The target was a CBS domain-containing protein.

Target sequence: MTTSYDASGVHPVLGVDAGTTTLREADHLVRALASTLALPPGTVACTHLIRTDARRGTAVSLELPDHASAANAWRHLTESEPPPGHREAAAHAAAEHTARRSGRAVLFPGAEHLTGTIPLSDLLELTAIDRVTVVGATSGELPAPTTPVHTQNHVRPEWRDGELVLALVPAVGNTLAPFEVPNPTPCCADHP

Starting minibinder sequence: GLQVIELNQDEIQQIADLYDIERFEDKVSKAVEIFSRALPGFTLRIKIRDKNGRYIFEGDFKAN

Computed backbone of the complex, before any changes:
């Protein structure tokens, strides 16, 4: 497991490359790290696609609420010699997250509220999600705050230009659902 | 009913990245799957624009 520590922001960010390949594996890694490191409330954990000459896979970034939590996590994570490209992947994940430029959030403040069907206003008011977009719509109108969102217990907003943004799609009855479906790995066996 | 789905290349690329898909035809098939889950019973008219705003694909698909 390869770790990079970025302390340049108010909240320190760790980048981690554990050799994961898929988004599903990266999601599992985030949950495993949250449990084994007892990551505190306020943690923002993201996944990142890695596409370099030496590395094709996924990495994780962990934004901790304070430097003490980050130092503790870093000590438990920096025990392995890095394979080629893994140090760069971990550093990339940390830098992108710190800059709020990219990263697909698996853990973030208020995520526990994103179950079942909730109004759009609750999604924006109770969580760290700053903004929503609607993919596939023909109208530029913003959805009403009362619009139901069918979370499907799988909500993955992304850092875009300093904001945490959730992509949604139109659903029946003038409702919304997340653009990312719960089974992110492409496979014919997963098709209904 | 008929639902028009307007996609640009960034959104197609988002599908490709999420699902690790390289072939254009498979990206379209995945888009149909995504919108079919949200809009069962609709006819989906998928329209895709390139970076210049030109339509590079249009097709109708039945949502389950």
């Amino acid at each position: 497991m390869t770790t990079s520590y970025d302390a340049s922001g108010v909240h320190p960010v760790l980048g981690v490359d554990a050799g994961t390949t898929t988004l599903r594996e990266a999601d599992h890694l985030v949950r495993a790290l949250a449990s084994t490191l007892a990551l505190p409330p306020g943690t923002v954990a993201c996944t990142h696609l890695i596409r370099t000459d030496a590395r094709r896979g996924t990495a994780v970034s962990l934004e901790l609420p304070d430097h003490a939590s980050a130092a503790n996590a870093w000590r438990h994570l920096t025990e392995s010699e890095p394979p080629p490209g893994h140090r760069e992947a971990a550093a990339h994940a940390a830098a992108e997250h710190t800059a709020r430029r990219s990263g697909r959030a698996v853990l973030f403040p208020g995520a526990e509220h994103l179950t079942g069907t909730i109004p759009l206003s609750d999604l924006l008011e109770l969580t760290a999600i700053d903004r929503v977009t609607v993919v596939g719509a023909t109208s530029g109108e913003l959805p009403a705050p009362t619009t139901p969102v069918h979370t499907q217990n799988h909500v993955r907003p992304e850092w875009r230009d300093g904001e945490l943004v959730l992509a949604l799609v139109p659903a029946v009855g003038n409702t919304l659902a997340p653009f990312e479906v719960p089974n992110p790995t492409p496979c014919c066996a997963d098709h209904p | 009913g008929l639902q028009v789905i307007e996609l640009n290349q960034d959104e197609i690329q988002q599908i490709a990245d999420l699902y690790d898909i390289e072939r254009f035809e498979d990206k379209v098939s995945k888009a149909v799957e995504i919108f079919s889950r949200a809009l069962p019973g609709f006819t989906l008219r998928i329209k895709i624009r390139d970076k210049n705003g030109r339509y590079i694909f249009e097709g109708d698909f039945k949502a389950n």

All structures and effects on binding reported here came from computation, not from experiment.

The first variant combined L18A and D20A. Binder Leu18 had packed against target Phe179 and Glu180, while binder Asp20 formed salt bridges with target Arg51 and Arg56. Predicted binding was greatly reduced, and no reliable complex was obtained. Alanine could supply neither the bulk nor the charge, although either loss might have dominated.

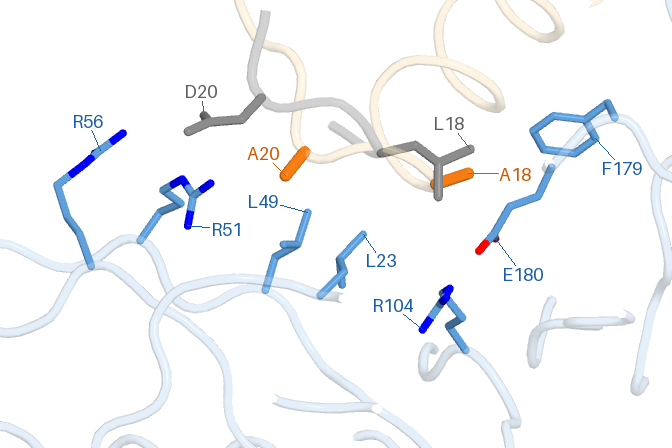
L18A and D20A near target Phe179, Glu180, Arg51 and Arg56, with old side chains in gray, new ones in orange and target residues in blue. Each close-up shows one of several predicted models, with close polar atoms joined by dashes; the description keeps to bonds found in a majority of the models.

I21W altered a binder loop residue with no consistent target contact, and the accompanying A38L replaced an alanine that lay against target Ala171 and made a backbone hydrogen bond with Val172. This variant ranked far lower and could not be placed confidently. One of the larger side chains may have fitted poorly, but no contacts were available to test this.

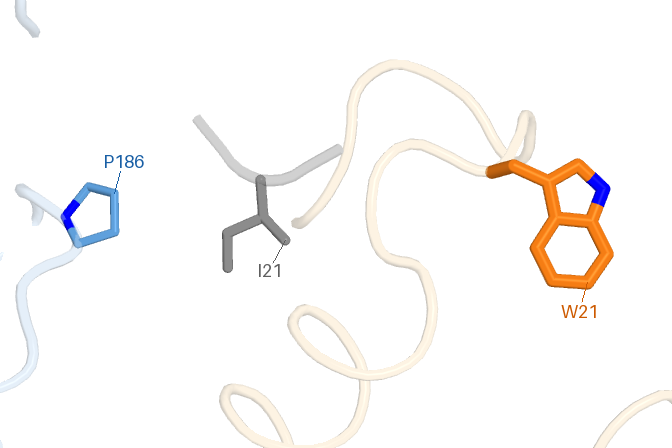
I21W near target Pro186, with the variant overlaid on the parent's pose.

Q14K and L18F changed two residues of the binder's first helix, both of which touched target Phe179. The pair was predicted to diminish binding. Lys14 formed a salt bridge with target Glu158 but approached the like-charged Arg160, and Phe18 met target Leu23, Glu180 and Pro184. Phe179 lost contact with both positions and with binder Ile34, while binder Asp20 lost its bridge to target Arg51. These losses probably outweighed the gains.

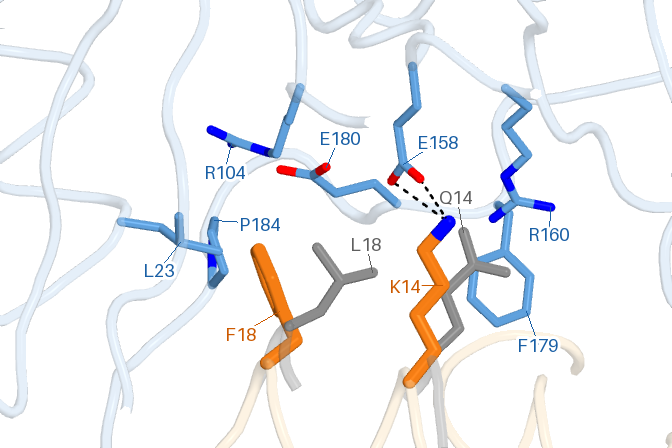
Q14K and L18F with target Leu23, Glu158, Arg160, Phe179, Glu180 and Pro184.

L7F was paired with I34V. Binder Leu7 had only grazed target Val135 and Gly136, whereas Ile34, in the second helix, rested on target Phe179. The predicted effect was negative. Phe7 packed more fully and Val34 still reached Phe179, but binder Glu6, Gln14 and Phe35 lost their packing on target Thr138, Phe179 and Val135, respectively, suggesting a disturbed fit nearby.

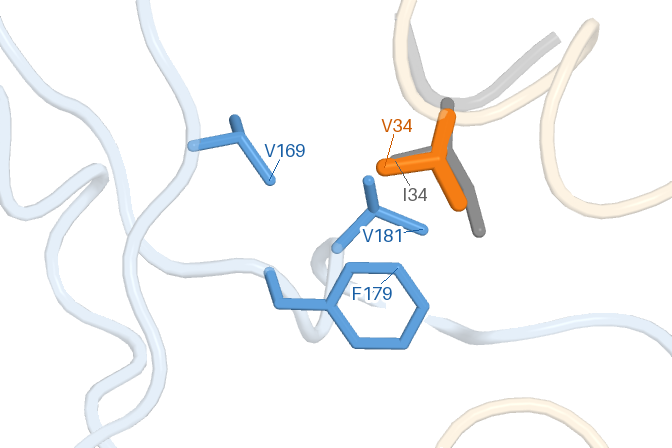
I34V beside target Val169, Phe179 and Val181.

E22D shortened an acidic binder loop residue that brushed target Arg56. Predicted binding was essentially unchanged, and the parent sequence was kept. Asp22 made no steady contact, while binder Leu18 gained one with target Leu23. The marginal Arg56 contact appeared dispensable.

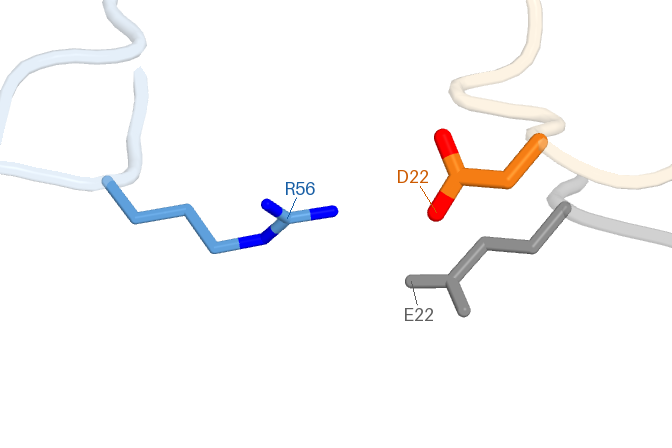
E22D near target Arg56.

In the variant carrying D17E and A38V, the replaced binder residues were Asp17, which packed on target Leu49, and Ala38, which contacted target Ala171 and Val172. It ranked higher and became the parent sequence. Glu17 scarcely reached Leu49, and Val38 retained the alanine's contacts. Binder Arg37 gained a hydrogen bond to the backbone of target Pro178, although binder Leu39 and Pro40 lost some packing. These mixed changes did not clearly explain the gain.

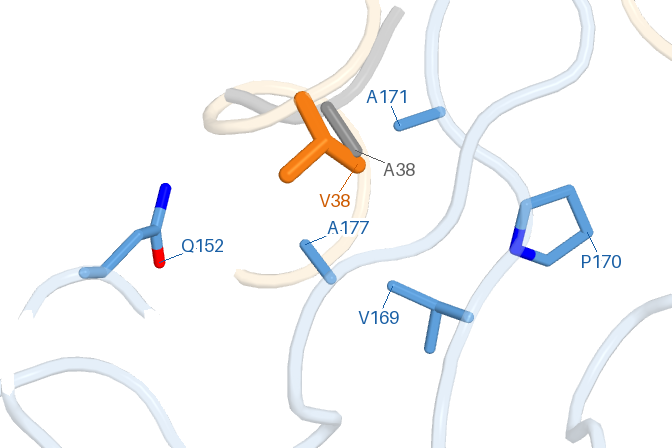
A38V among target Gln152, Val169, Pro170, Ala171 and Ala177.

V38R then placed a long, charged side chain where valine had touched target Ala171 and bonded to Val172 through the backbone. Predicted binding was improved, and the substitution was carried forward. Arg38 kept those contacts, added packing on target Val169, Ala177 and Val181, and took over from binder Arg37 the hydrogen bonds to target Gln152 and the Pro178 backbone. Binder Lys30 and Glu33 also gained bonds to the backbone of target Thr185. Arginine probably suited the site because its aliphatic stem could cover nonpolar residues while its guanidinium group reached polar partners.

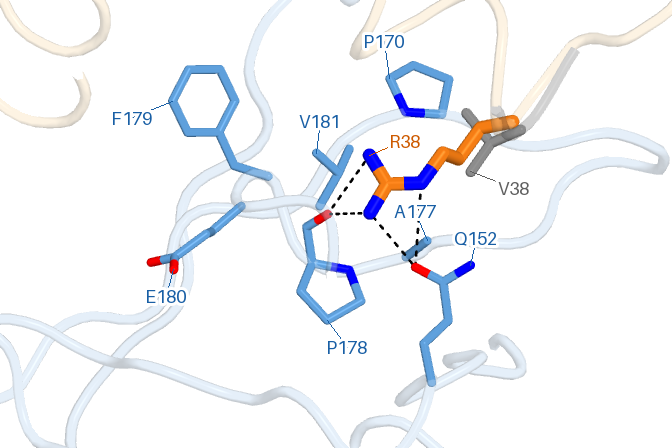
V38R with target Gln152, Ala177, Pro178 and Val181.

E11I and F35V were introduced together. Binder Glu11 had touched target Val135, and binder Phe35 had covered Val135, Gly136 and Val169. The combination was expected to hurt binding substantially. Ile11 contacted both Val135 and Phe179, but Val35 made no lasting contact, and the bonds from binder Lys30 and Glu33 to the Thr185 backbone disappeared. Removing the aromatic ring from a nonpolar patch was a plausible cause, though it was not tested alone.

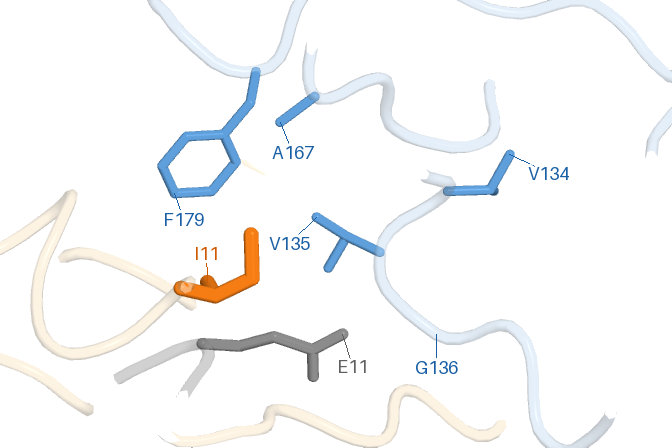
E11I near target Val135, Gly136 and Phe179.

Q14R and K30M replaced a binder glutamine lying on target Phe179 and a lysine bonded to the backbone of target Thr185. Together they were predicted to boost binding, and both entered the parent sequence. Arg14 formed a salt bridge with target Glu158, and Met30 packed on target Pro184. Binder Glu17 and Tyr19 regained packing on target Leu49 and Val181, respectively, while Arg38 lost Val181. Either substitution could have contributed. Lys14 had made the same bridge in a lower-ranking variant, so the bridge alone did not ensure a gain.

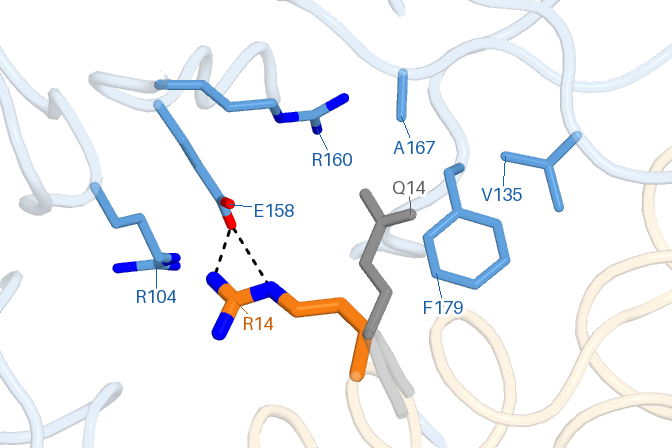
Q14R with target Glu158, Arg160 and Phe179.

D26G removed a side chain in the binder's second helix that made only glancing contact with target Ala189. The predicted effect was strongly negative, with no dependable binding mode. So slight a contact hardly accounted for this; glycine's flexibility may instead have destabilized the helix.

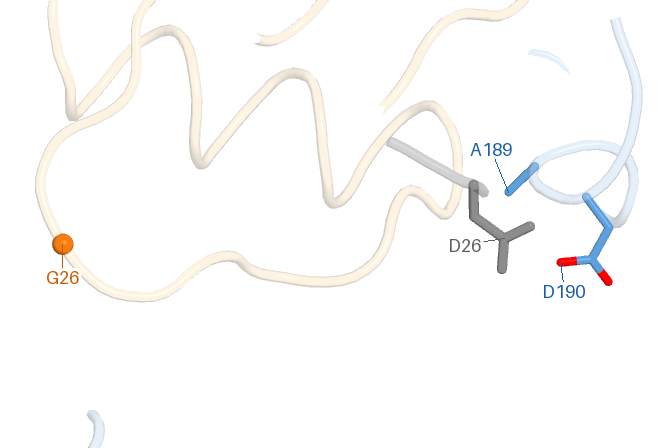
D26G near target Ala189 and Asp190, with the variant superimposed on the parent's pose.

I15F and M30L exchanged hydrophobic binder residues that packed on target Phe179 and Pro184, respectively. Predicted binding was reduced. Phe15 reached Val135 as well as Phe179, but Leu30 no longer held Pro184. Binder Tyr19 lost its hold on target Val181, binder Glu17 left target Leu49, and binder Arg14 neared target Arg160. The bulkier ring may have shifted the first helix, or leucine may have lacked methionine's reach.

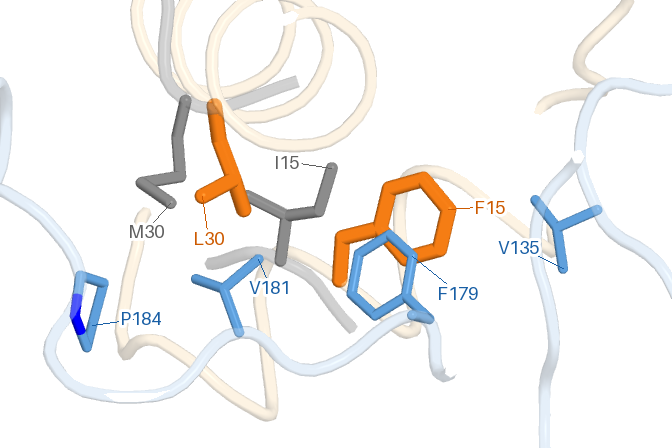
I15F and M30L with target Val135, Phe179, Val181 and Pro184.

Y19V replaced a binder tyrosine that packed on target Val181 and Pro184 and hydrogen-bonded to the Val181 backbone. The variant ranked below the parent sequence. Val19 touched Pro184 and Ala189 but not Val181, binder Leu18 lost target Phe179, and binder Arg14 again approached target Arg160. Valine probably lacked both the length and the hydroxyl group needed here.

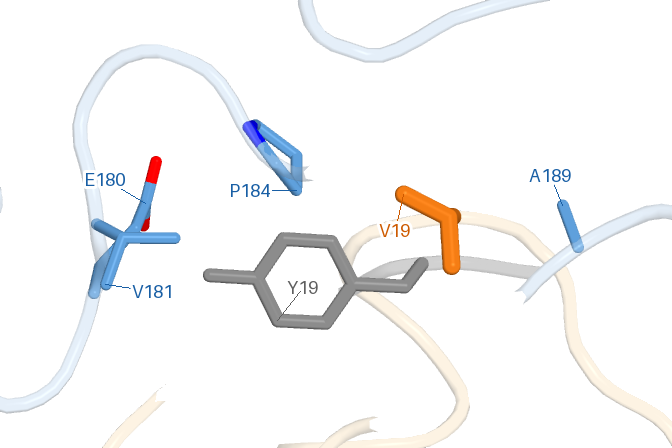
Y19V beside target Val181, Pro184 and Ala189.

R37E reversed the charge of a binder residue that lay on target Val181 and hydrogen-bonded to the backbone of Pro182 and Asn183. This was predicted to diminish binding sharply, and the model of the complex became unreliable. Arginine can donate hydrogen bonds to backbone carbonyls, which glutamate would probably repel.

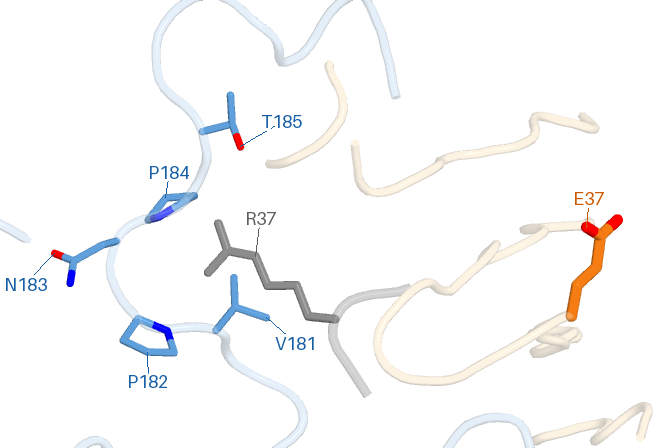
R37E near target Val181, Pro182 and Asn183, with the variant laid over the parent's pose.

L7M and E11D affected binder Leu7, which skimmed target Val135 and Gly136, and Glu11, which packed on Val135. The ranking stayed about level, and neither substitution was adopted. Met7 lightly touched Val135 and Phe179, and Asp11 still met Val135, suggesting that both positions tolerated conservative changes.

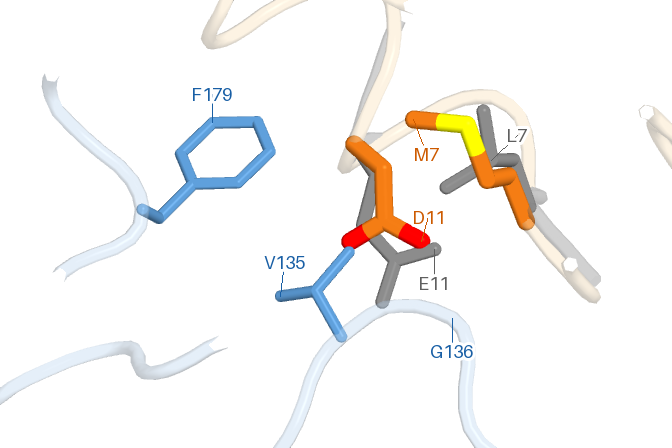
L7M and E11D near target Val135, Gly136 and Phe179.

R38K was combined with F42L. Binder Arg38 had packed on target Val169, Ala171 and Ala177 and bonded to Gln152 and the Pro178 backbone, while binder Phe42 rested on target Val172. The pair was expected to hurt binding. Lys38 preserved the packing and the backbone bond to Val172 but lost the bonds to Gln152 and Pro178, and Leu42 made no stable contact. Positive charge alone apparently could not reproduce arginine's hydrogen bonding, although the missing ring may also have mattered.

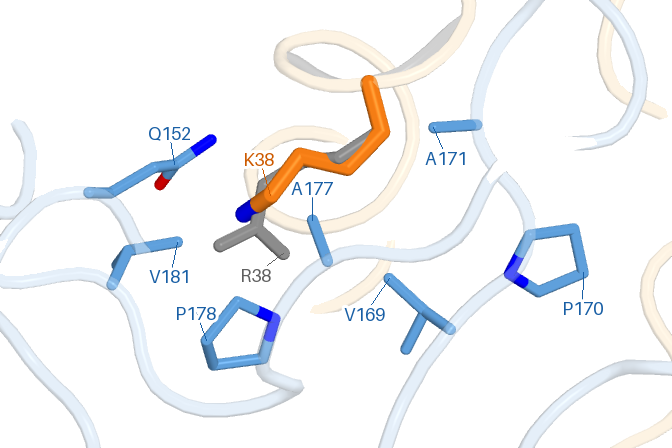
R38K with target Gln152, Val169, Ala171, Ala177 and Pro178.

The best design carried Q14R, D17E, K30M and A38R. It ranked far above the starting sequence and had a confidently predicted interface.

Final sequence: GLQVIELNQDEIQRIAELYDIERFEDKVSMAVEIFSRRLPGFTLRIKIRDKNGRYIFEGDFKAN

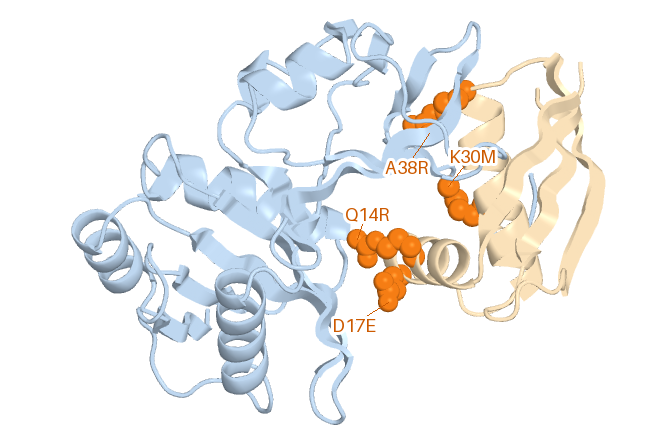
The final complex, with the target in pale blue, the binder in pale orange and side chains differing from the start as orange spheres.

Overall, the predictions favored nonpolar coverage of target Val135, Val169, Val172 and Phe179, provided by binder Ile15, Leu18, Ile34, Phe35 and Phe42, together with backbone hydrogen bonds from binder positions 6 and 38 to target Gly136 and Val172. Single substitutions gave the clearest support to long hydrogen-bond donors facing the target's Pro178–Asn183 backbone: tyrosine at binder position 19 and arginine at 37 and 38. Paired substitutions less directly supported an acid at 20 facing target Arg51 and Arg56, arginine at 14 facing Glu158, and methionine at 30 against Pro184. Conservative changes at binder positions 7, 11 and 22 were tolerated. The predictions disfavored glycine at 26, glutamate at 37 and valine at 19, as well as paired changes that shrank the nonpolar contact residues or introduced new aromatic bulk at 7, 15, 18 or 21.